The surface this binder covers is a patch of helices and loops where exposed phenylalanines and a proline lie among small polar and acidic side chains. It belongs to a carrier domain-containing protein from unclassified Candidatus Omnitrophota.

Target sequence: MDKRERILKVIYEGIDDYNLDLPETEHIHKALDTVLFDTIDGILDSVGFLTLSTAIEKRIAAEFCQAFALFTPDIFSREDKPLRTVGSLVGYLEGKL

Starting design, an 83-residue minibinder: MSRAERKAQMDADLLAMFYGLTIRRLDEPERPGAIITYRLLDADGRIAARVFLYADGRIDFDIDVPDPETYRSMENFIRGFLQ

Backbone model:
């Protein structure tokens, strides 16, 4: 499995962890254009940002055997918005892991 | 909730999560030429930063932290919120 596929798997597993106890109408949709960490668009509130980012960070650590702090002010505030969608997050992590 | 209301709430929540700060908007000028002043308050109610927004979109910062790296991190973060 190539690196991009491993990263996408990790993100989707984090989303599955987040969705686990939620009704289907509240589930985060697994697609590249799905909005995740955006203050304007998307379905997550601030608690959701923390919960999902924690789930993804845990899965990154397990898959790549290295800790990575994803949800930080420096990353979130970048003009290219690397945390905004699944697709942008895949591209960002591909360059970092 | 409107898109603007959602953004304002999310910005406030993230400021609290990342820096422990509460944002307060003032419509009264605290600096000549500024159209909006934001006060960023710490848990003790002290002003940790002021942010001045101008009509041309310029943003000036007065951040009261001793560490230059923390200063730049907060400046970049707040700049992202005000866009």
């Amino acid at each position: 499995m190539d690196k991009r596929e491993r990263i996408l798997k990790v993100i989707y597993e984090g989303i599955d962890d987040y969705n686990l106890d939620l009704p289907e109408t509240e589930h985060i949709h697994k697609a590249l254009d799905t909005v995740l960490f955006d203050t304007i668009d998307g379905i997550l509130d601030s608690v959701g940002f923390l919960t999902l980012s924690t789930a993804i960070e845990k899965r990154i650590a397990a898959e790549f055997c290295q800790a990575f702090a994803l949800f930080t002010p420096d990353i979130f505030s970048r003009e290219d918005k690397p945390l905004r969608t699944v697709g942008s997050l895949v591209g960002y992590l591909e360059g970092k892991l | 909730m409107s898109r603007a209301e959602r953004k304002a709430q999310m910005d406030a929540d993230l400021l609290a999560m990342f820096y422990g700060l509460t944002i307060r908007r003032l419509d009264e000028p605290e600096r000549p030429g500024a159209i909006i002043t934001y006060r960023l308050l710490d848990a003790d109610g002290r002003i940790a930063a002021r942010v001045f927004l101008y009509a041309d979109g310029r943003i000036d910062f007065d951040i009261d932290v001793p560490d230059p790296e923390t200063y730049r991190s907060m400046e970049n973060f707040i700049r992202g919120f005000l866009q």

All structures and binding effects here are computed from modelled interfaces, not measured. The binder meets the target with two helices. Each mutant is made from, and compared with, the parent sequence, meaning the best design so far.

In the binder's first helix, L14 rests against target F49, F71 and F76. Is L14Q bad news for binding?

Result: Yes, the prediction is far worse, and no reliable pose emerges. Glutamine probably pays heavily for burying a polar amide among aromatic rings.

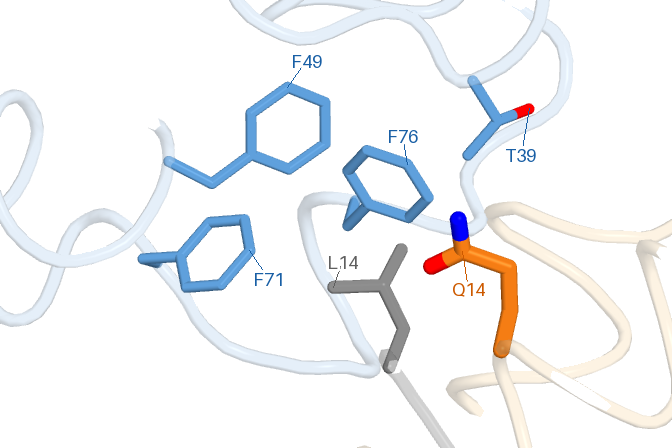
L14Q laid onto the parent's pose, with the old side chain gray, the new one orange and target T39, F49, F71 and F76 blue. These views use one predicted model apiece and draw its polar contacts as dashes; the discussion ignores those that don't recur across predictions.

Binder K7, also in the first helix, leans on target I40. Verdict on K7A?

Result: Predicted to be beneficial, so K7A enters the parent sequence. Alanine makes no lasting contact, and binder R3 loses its salt bridge to target D41. However, binder L14 reaches target S46, binder F81 meets target T39, and the binder's G80 backbone hydrogen-bonds to target K81. Trimming the lysine may let the second helix settle closer.

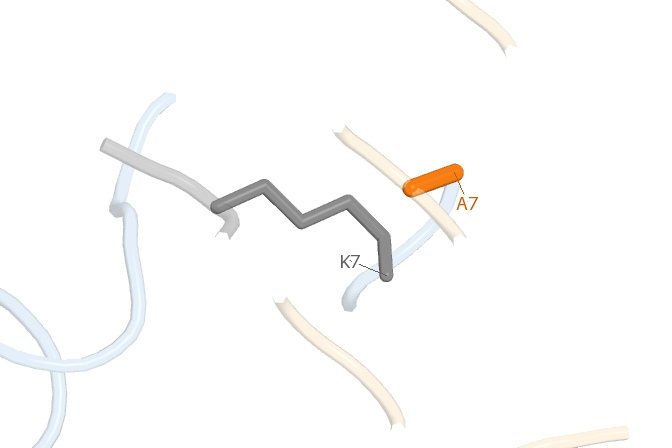
K7A, with the old binder laid onto the new pose.

Binder M10 touches target T39, D45 and S46, while second-helix F81 touches target T39, F49 and F76. Does M10W/F81R reduce the binder's hold?

Result: Yes, the predicted hold is reduced. Tryptophan adds target F37 and F49, but arginine only grazes the surface, and binder G80 loses its hydrogen bond. A charge in a hydrophobic spot could explain this, though neither replacement is tested alone.

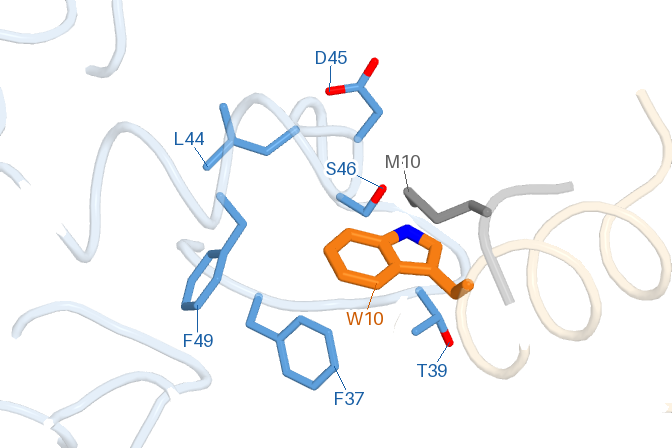
M10W among target F37, T39, D45, S46 and F49.

Binder S2 sits in a loop without lasting contact, while first-helix F18 lies against target F71, T72, P73 and F76. Is S2E/F18N bad news?

Result: Yes, predicted binding falls sharply, and the binder cannot be placed with confidence. Losing the aromatic ring seems the likelier cause, but the glutamate may contribute.

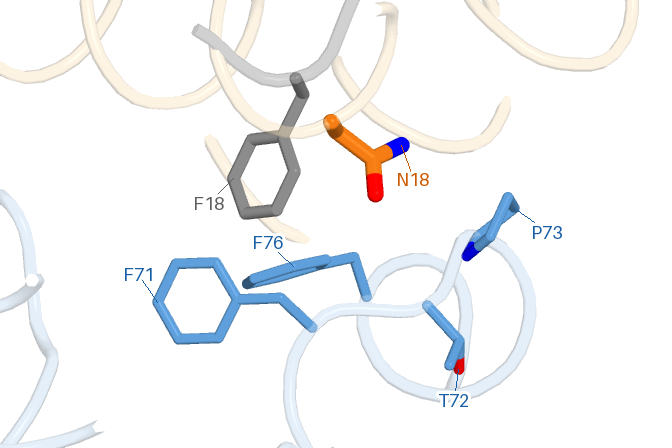
F18N beside target F71, T72, P73 and F76.

In the binder's second helix, G80 hydrogen-bonds through its backbone to target K81. Verdict on G80Y?

Result: Highly detrimental in the prediction, with no dependable pose. There may be no room for a large ring where the helix runs so near the target.

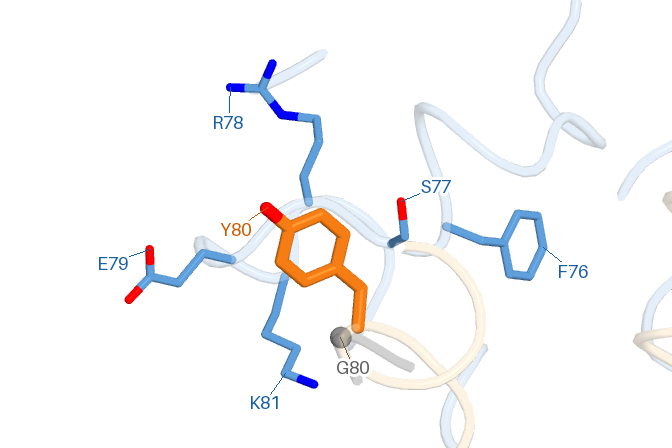
G80Y laid onto the parent's pose, near target F76, S77 and K81.

Binder loop residue L21 has no stable contact, and second-helix N76 only brushes target S77. Does L21F/N76R loosen the hold?

Result: No, the modelled hold becomes firmer, and both replacements join K7A in the parent sequence. Arginine forms a salt bridge with target D74, while the new phenylalanine stays unengaged and binder F77 leaves target S77. The charge pair is the plausible source of the gain, although no mutant isolates it.

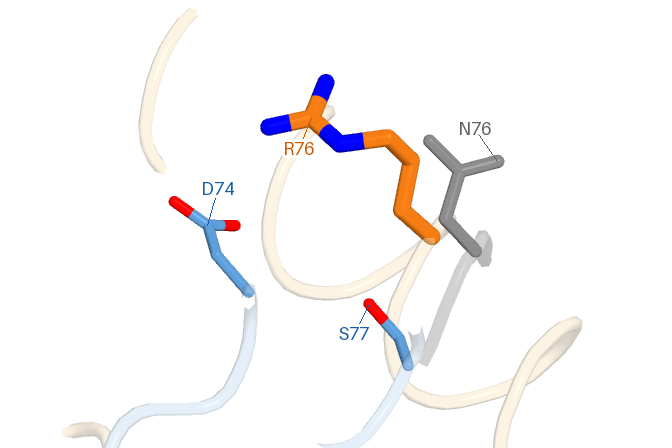
N76R with target D74 and S77.

Binder F81 nestles against target T39, F49 and F76. Is F81Y bad news for binding?

Result: Yes, it is predicted to be very bad news. Tyrosine keeps no lasting contact, and binder G80 loses its bond to target K81, although binder R3 regains target D41. The added hydroxyl may be hard to accommodate in this largely nonpolar spot.

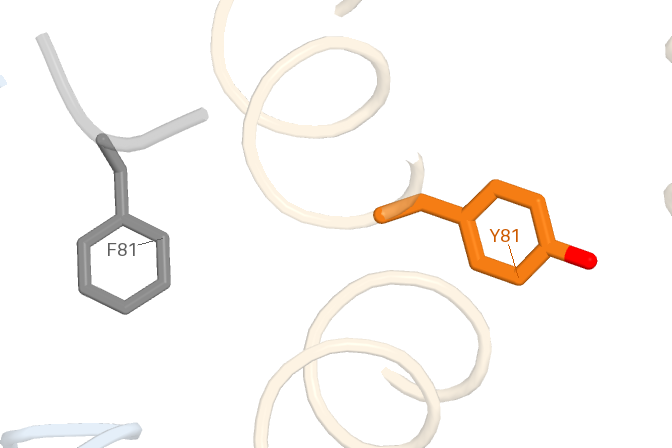
F81Y, with the old binder laid onto the new pose.

First-helix D13 of the binder touches and hydrogen-bonds to target S46. Verdict on D13E?

Result: Neutral, as computed, so the parent sequence keeps aspartate. Glutamate makes the same contacts, suggesting that either side chain can bring a carboxylate to the serine.

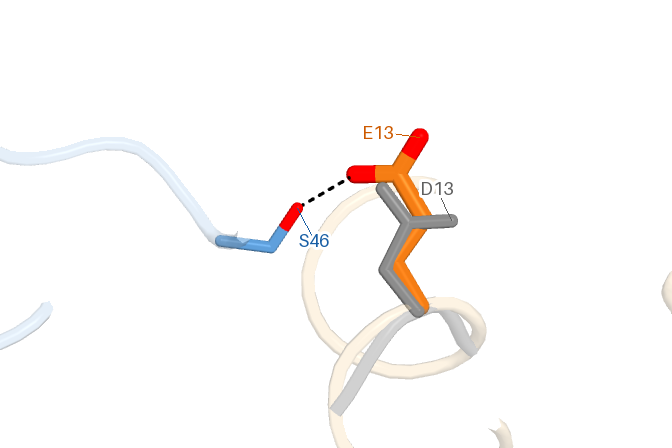
D13E next to target S46.

Binder R72, in the second helix, has no regular partner on the target. Does R72E weaken the hold?

Result: No, the expected hold is about the same, and the replacement is not kept. Glutamate finds no partner either, which is probably why reversing the charge matters so little.

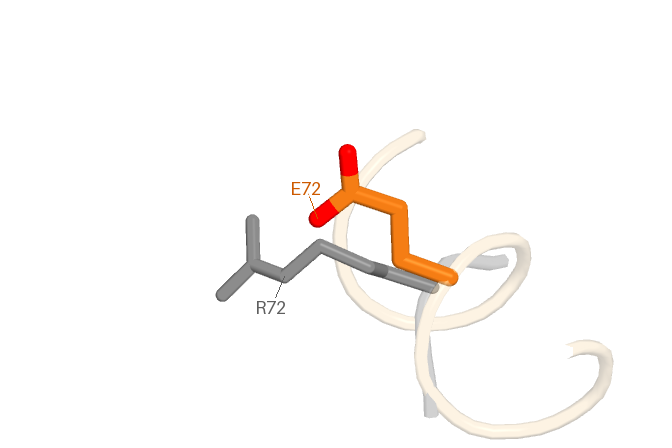
R72E, with no target residue near enough to draw.

Binder Y19, in the first helix, lies against target P73. Is Y19G bad news?

Result: Yes, the prediction is much worse, and the pose is uncertain. Aromatic rings pair well with proline, and glycine both removes the ring and tends to destabilize helices. Either effect could be responsible.

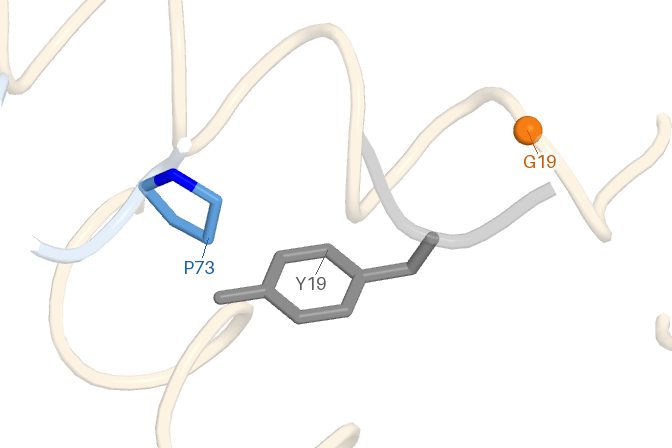
Y19G laid onto the parent's pose, beside target P73.

Binder F18 contacts target F71, T72, P73 and F76, and binder F81 contacts target T39, F49 and F76. Verdict on F18Y/F81Y?

Result: Strongly detrimental to predicted binding, leaving no trustworthy pose. F81Y alone already carries a large penalty, so this says little about a hydroxyl at binder position 18.

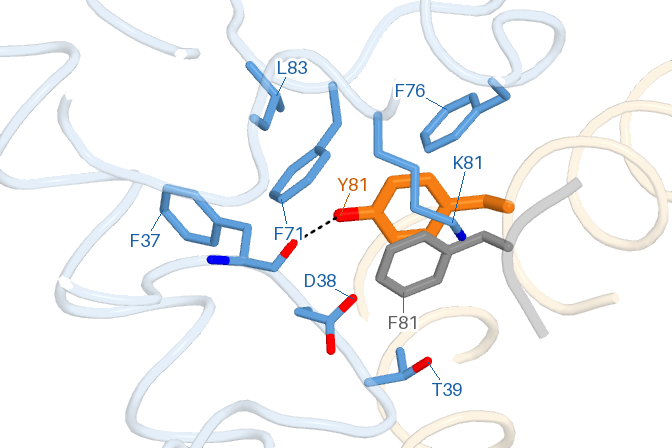
F81Y amid target F37, T39, F71 and F76.

Binder D13 offers its carboxylate to target S46. Does D13S reduce the hold?

Result: No, the computed hold is essentially unaffected, and the parent sequence stands. The new serine only skims target S46 and loses the hydrogen bond. That bond seems worth little, perhaps because water can substitute for it.

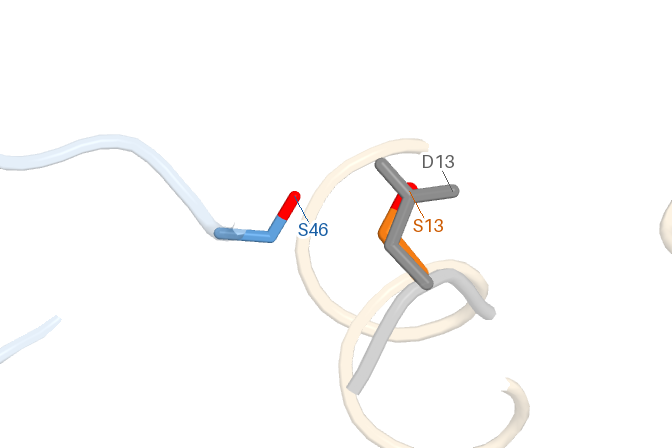
D13S next to target S46.

The ring of binder F18 spans target F71, T72, P73 and F76. Is F18M bad news for binding?

Result: Yes, predicted binding is far poorer. Methionine reaches the same residues, but binder F77 loses target P73 and binder G80 loses target K81. A flexible chain apparently cannot stand in for a flat, rigid ring, which may also help position the second helix.

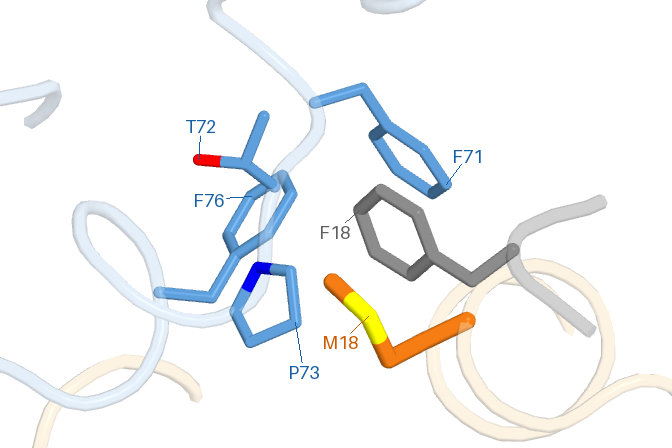
F18M against target F71, T72, P73 and F76.

Binder M10 lies along target T39, D45, S46 and F49, while second-helix S73 just grazes target P73 and D74. Verdict on M10H/S73M?

Result: Predicted to be very detrimental, with no convincing placement of the binder. Rigid, polar histidine may fit badly where methionine lay, but the two replacements cannot be separated.

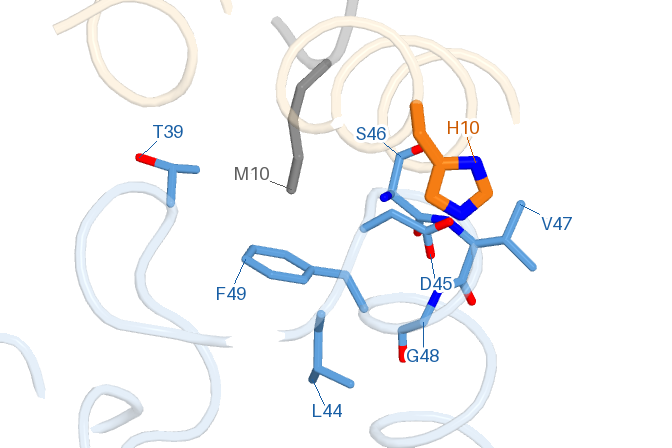
M10H laid onto the parent's pose, near target T39, D45, S46 and F49.

In the parent sequence, L14 touches target S46 and F49. Does L14I loosen the hold?

Result: Yes, the predicted hold is greatly reduced. Isoleucine retains only target F49, and nearby binder M17 loses target S46, V47 and F71. Since isoleucine is similarly hydrophobic, its branch close to the backbone probably disturbs the fit.

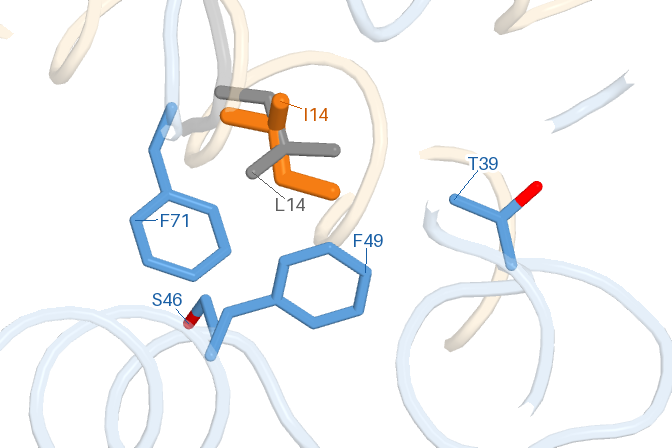
L14I with target T39, S46, F49 and F71.

Binder G80 engages target K81 through its backbone alone. Is G80N bad news?

Result: No, it is predicted to be neither good nor bad, and glycine stays. Asparagine preserves that bond, touches target S77 and hydrogen-bonds to its backbone, yet the extra contacts bring no clear gain. Its acceptance suggests that tyrosine's problem here is bulk.

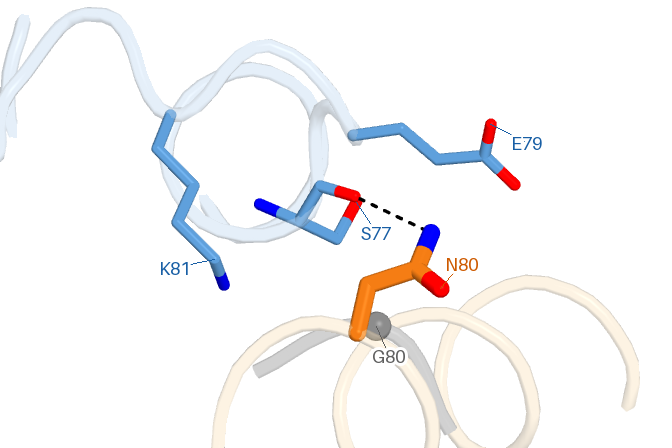
G80N near target S77, E79 and K81.

Along the binder's first helix, M10 covers target T39, D45, S46 and F49, and M17 covers target S46, V47, L50 and F71. Verdict on M10F/M17V?

Result: Severely detrimental, as modelled. Phenylalanine keeps the contacts at its position, whereas valine reaches only target L50. Valine's short reach is a likely cause, though the new ring may share the blame.

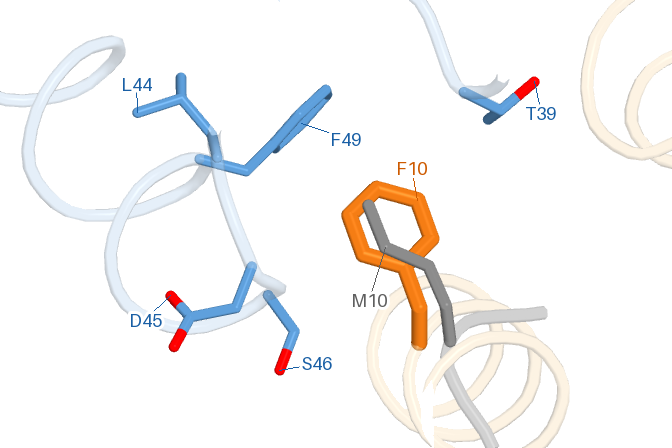
M10F among target T39, L44, D45, S46 and F49.

Binder M10 meets the surface around target D45 and F49, and binder F18 that around target F71 and P73. Does M10Y/F18N weaken the hold?

Result: Yes, the expected hold is far weaker, and no pose is reliable. Both mutants carrying F18N behave this way, which points toward the lost ring, although each includes another replacement.

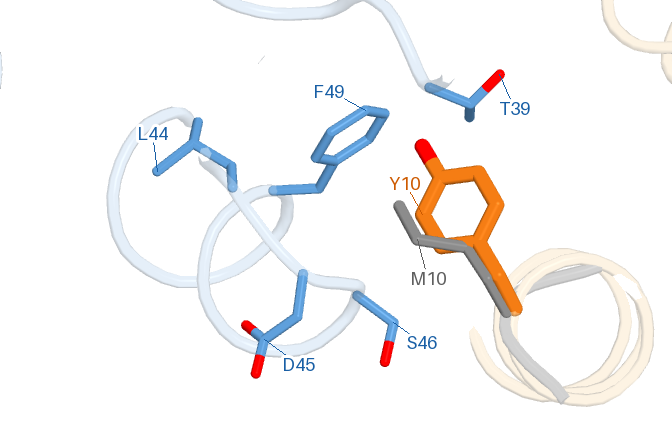
M10Y laid onto the parent's pose, near target T39, D45, S46 and F49.

On the binder's second helix, F77 touches target P73 and F76, and F81 touches target T39, F49 and F76. Is F77H/F81Y bad news?

Result: Yes, the prediction is far worse. Histidine shifts to target S77, and binder G80 loses its hydrogen bond. Tyrosine keeps its predecessor's contacts this time, so touching the same residues seems insufficient. Added polarity may be the cost, but histidine's share is unknown.

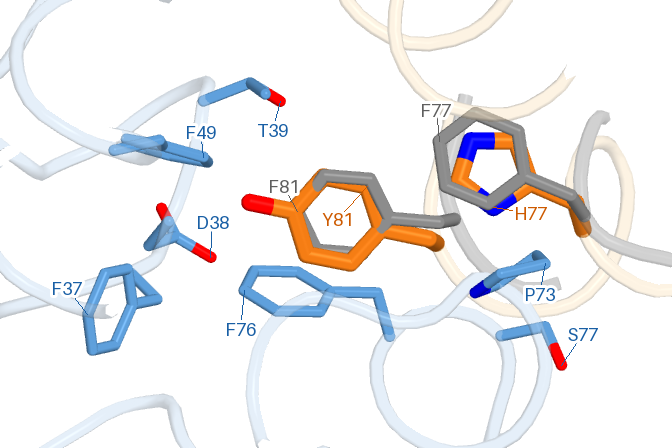
F77H/F81Y with target T39, F49, P73, F76 and S77.

The best design overall carries K7A/L21F/N76R. It is predicted to bind far better than the starting design, and its interface is modelled with confidence.

Final sequence: MSRAERAAQMDADLLAMFYGFTIRRLDEPERPGAIITYRLLDADGRIAARVFLYADGRIDFDIDVPDPETYRSMERFIRGFLQ

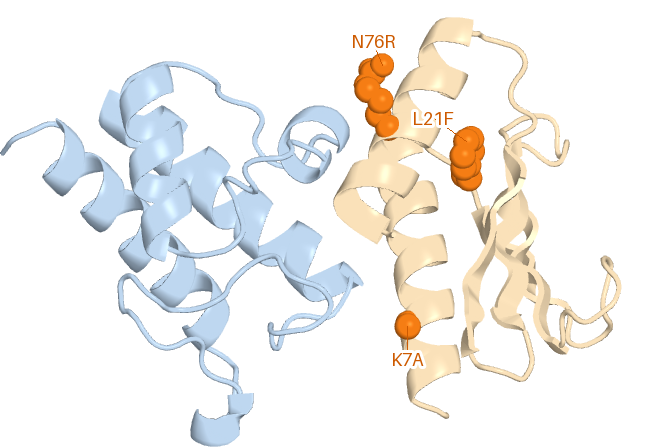
The final complex, with the target pale blue, the binder pale orange and the side chains of K7A/L21F/N76R as orange spheres.

What does this target want from a binder? The predictions favor closely fitted hydrophobic side chains over target F49, F71, P73 and F76. On the binder, single replacements support leucine at 14, phenylalanine at 18 and 81, and keeping tyrosine at 19. Binder M10, M17 and F77 also line the interface and look worth preserving, though that evidence comes only from paired replacements.

Around this core, the predictions favor alanine over lysine at binder position 7 and, probably, arginine at 76 facing target D74. Binder positions 13 and 72 tolerate the polar replacements tried, and 80 accepts glycine or asparagine. They argue against a bulky ring at 80, polar groups in the hydrophobic core, and even the conservative-looking L14I, F18M and F81Y.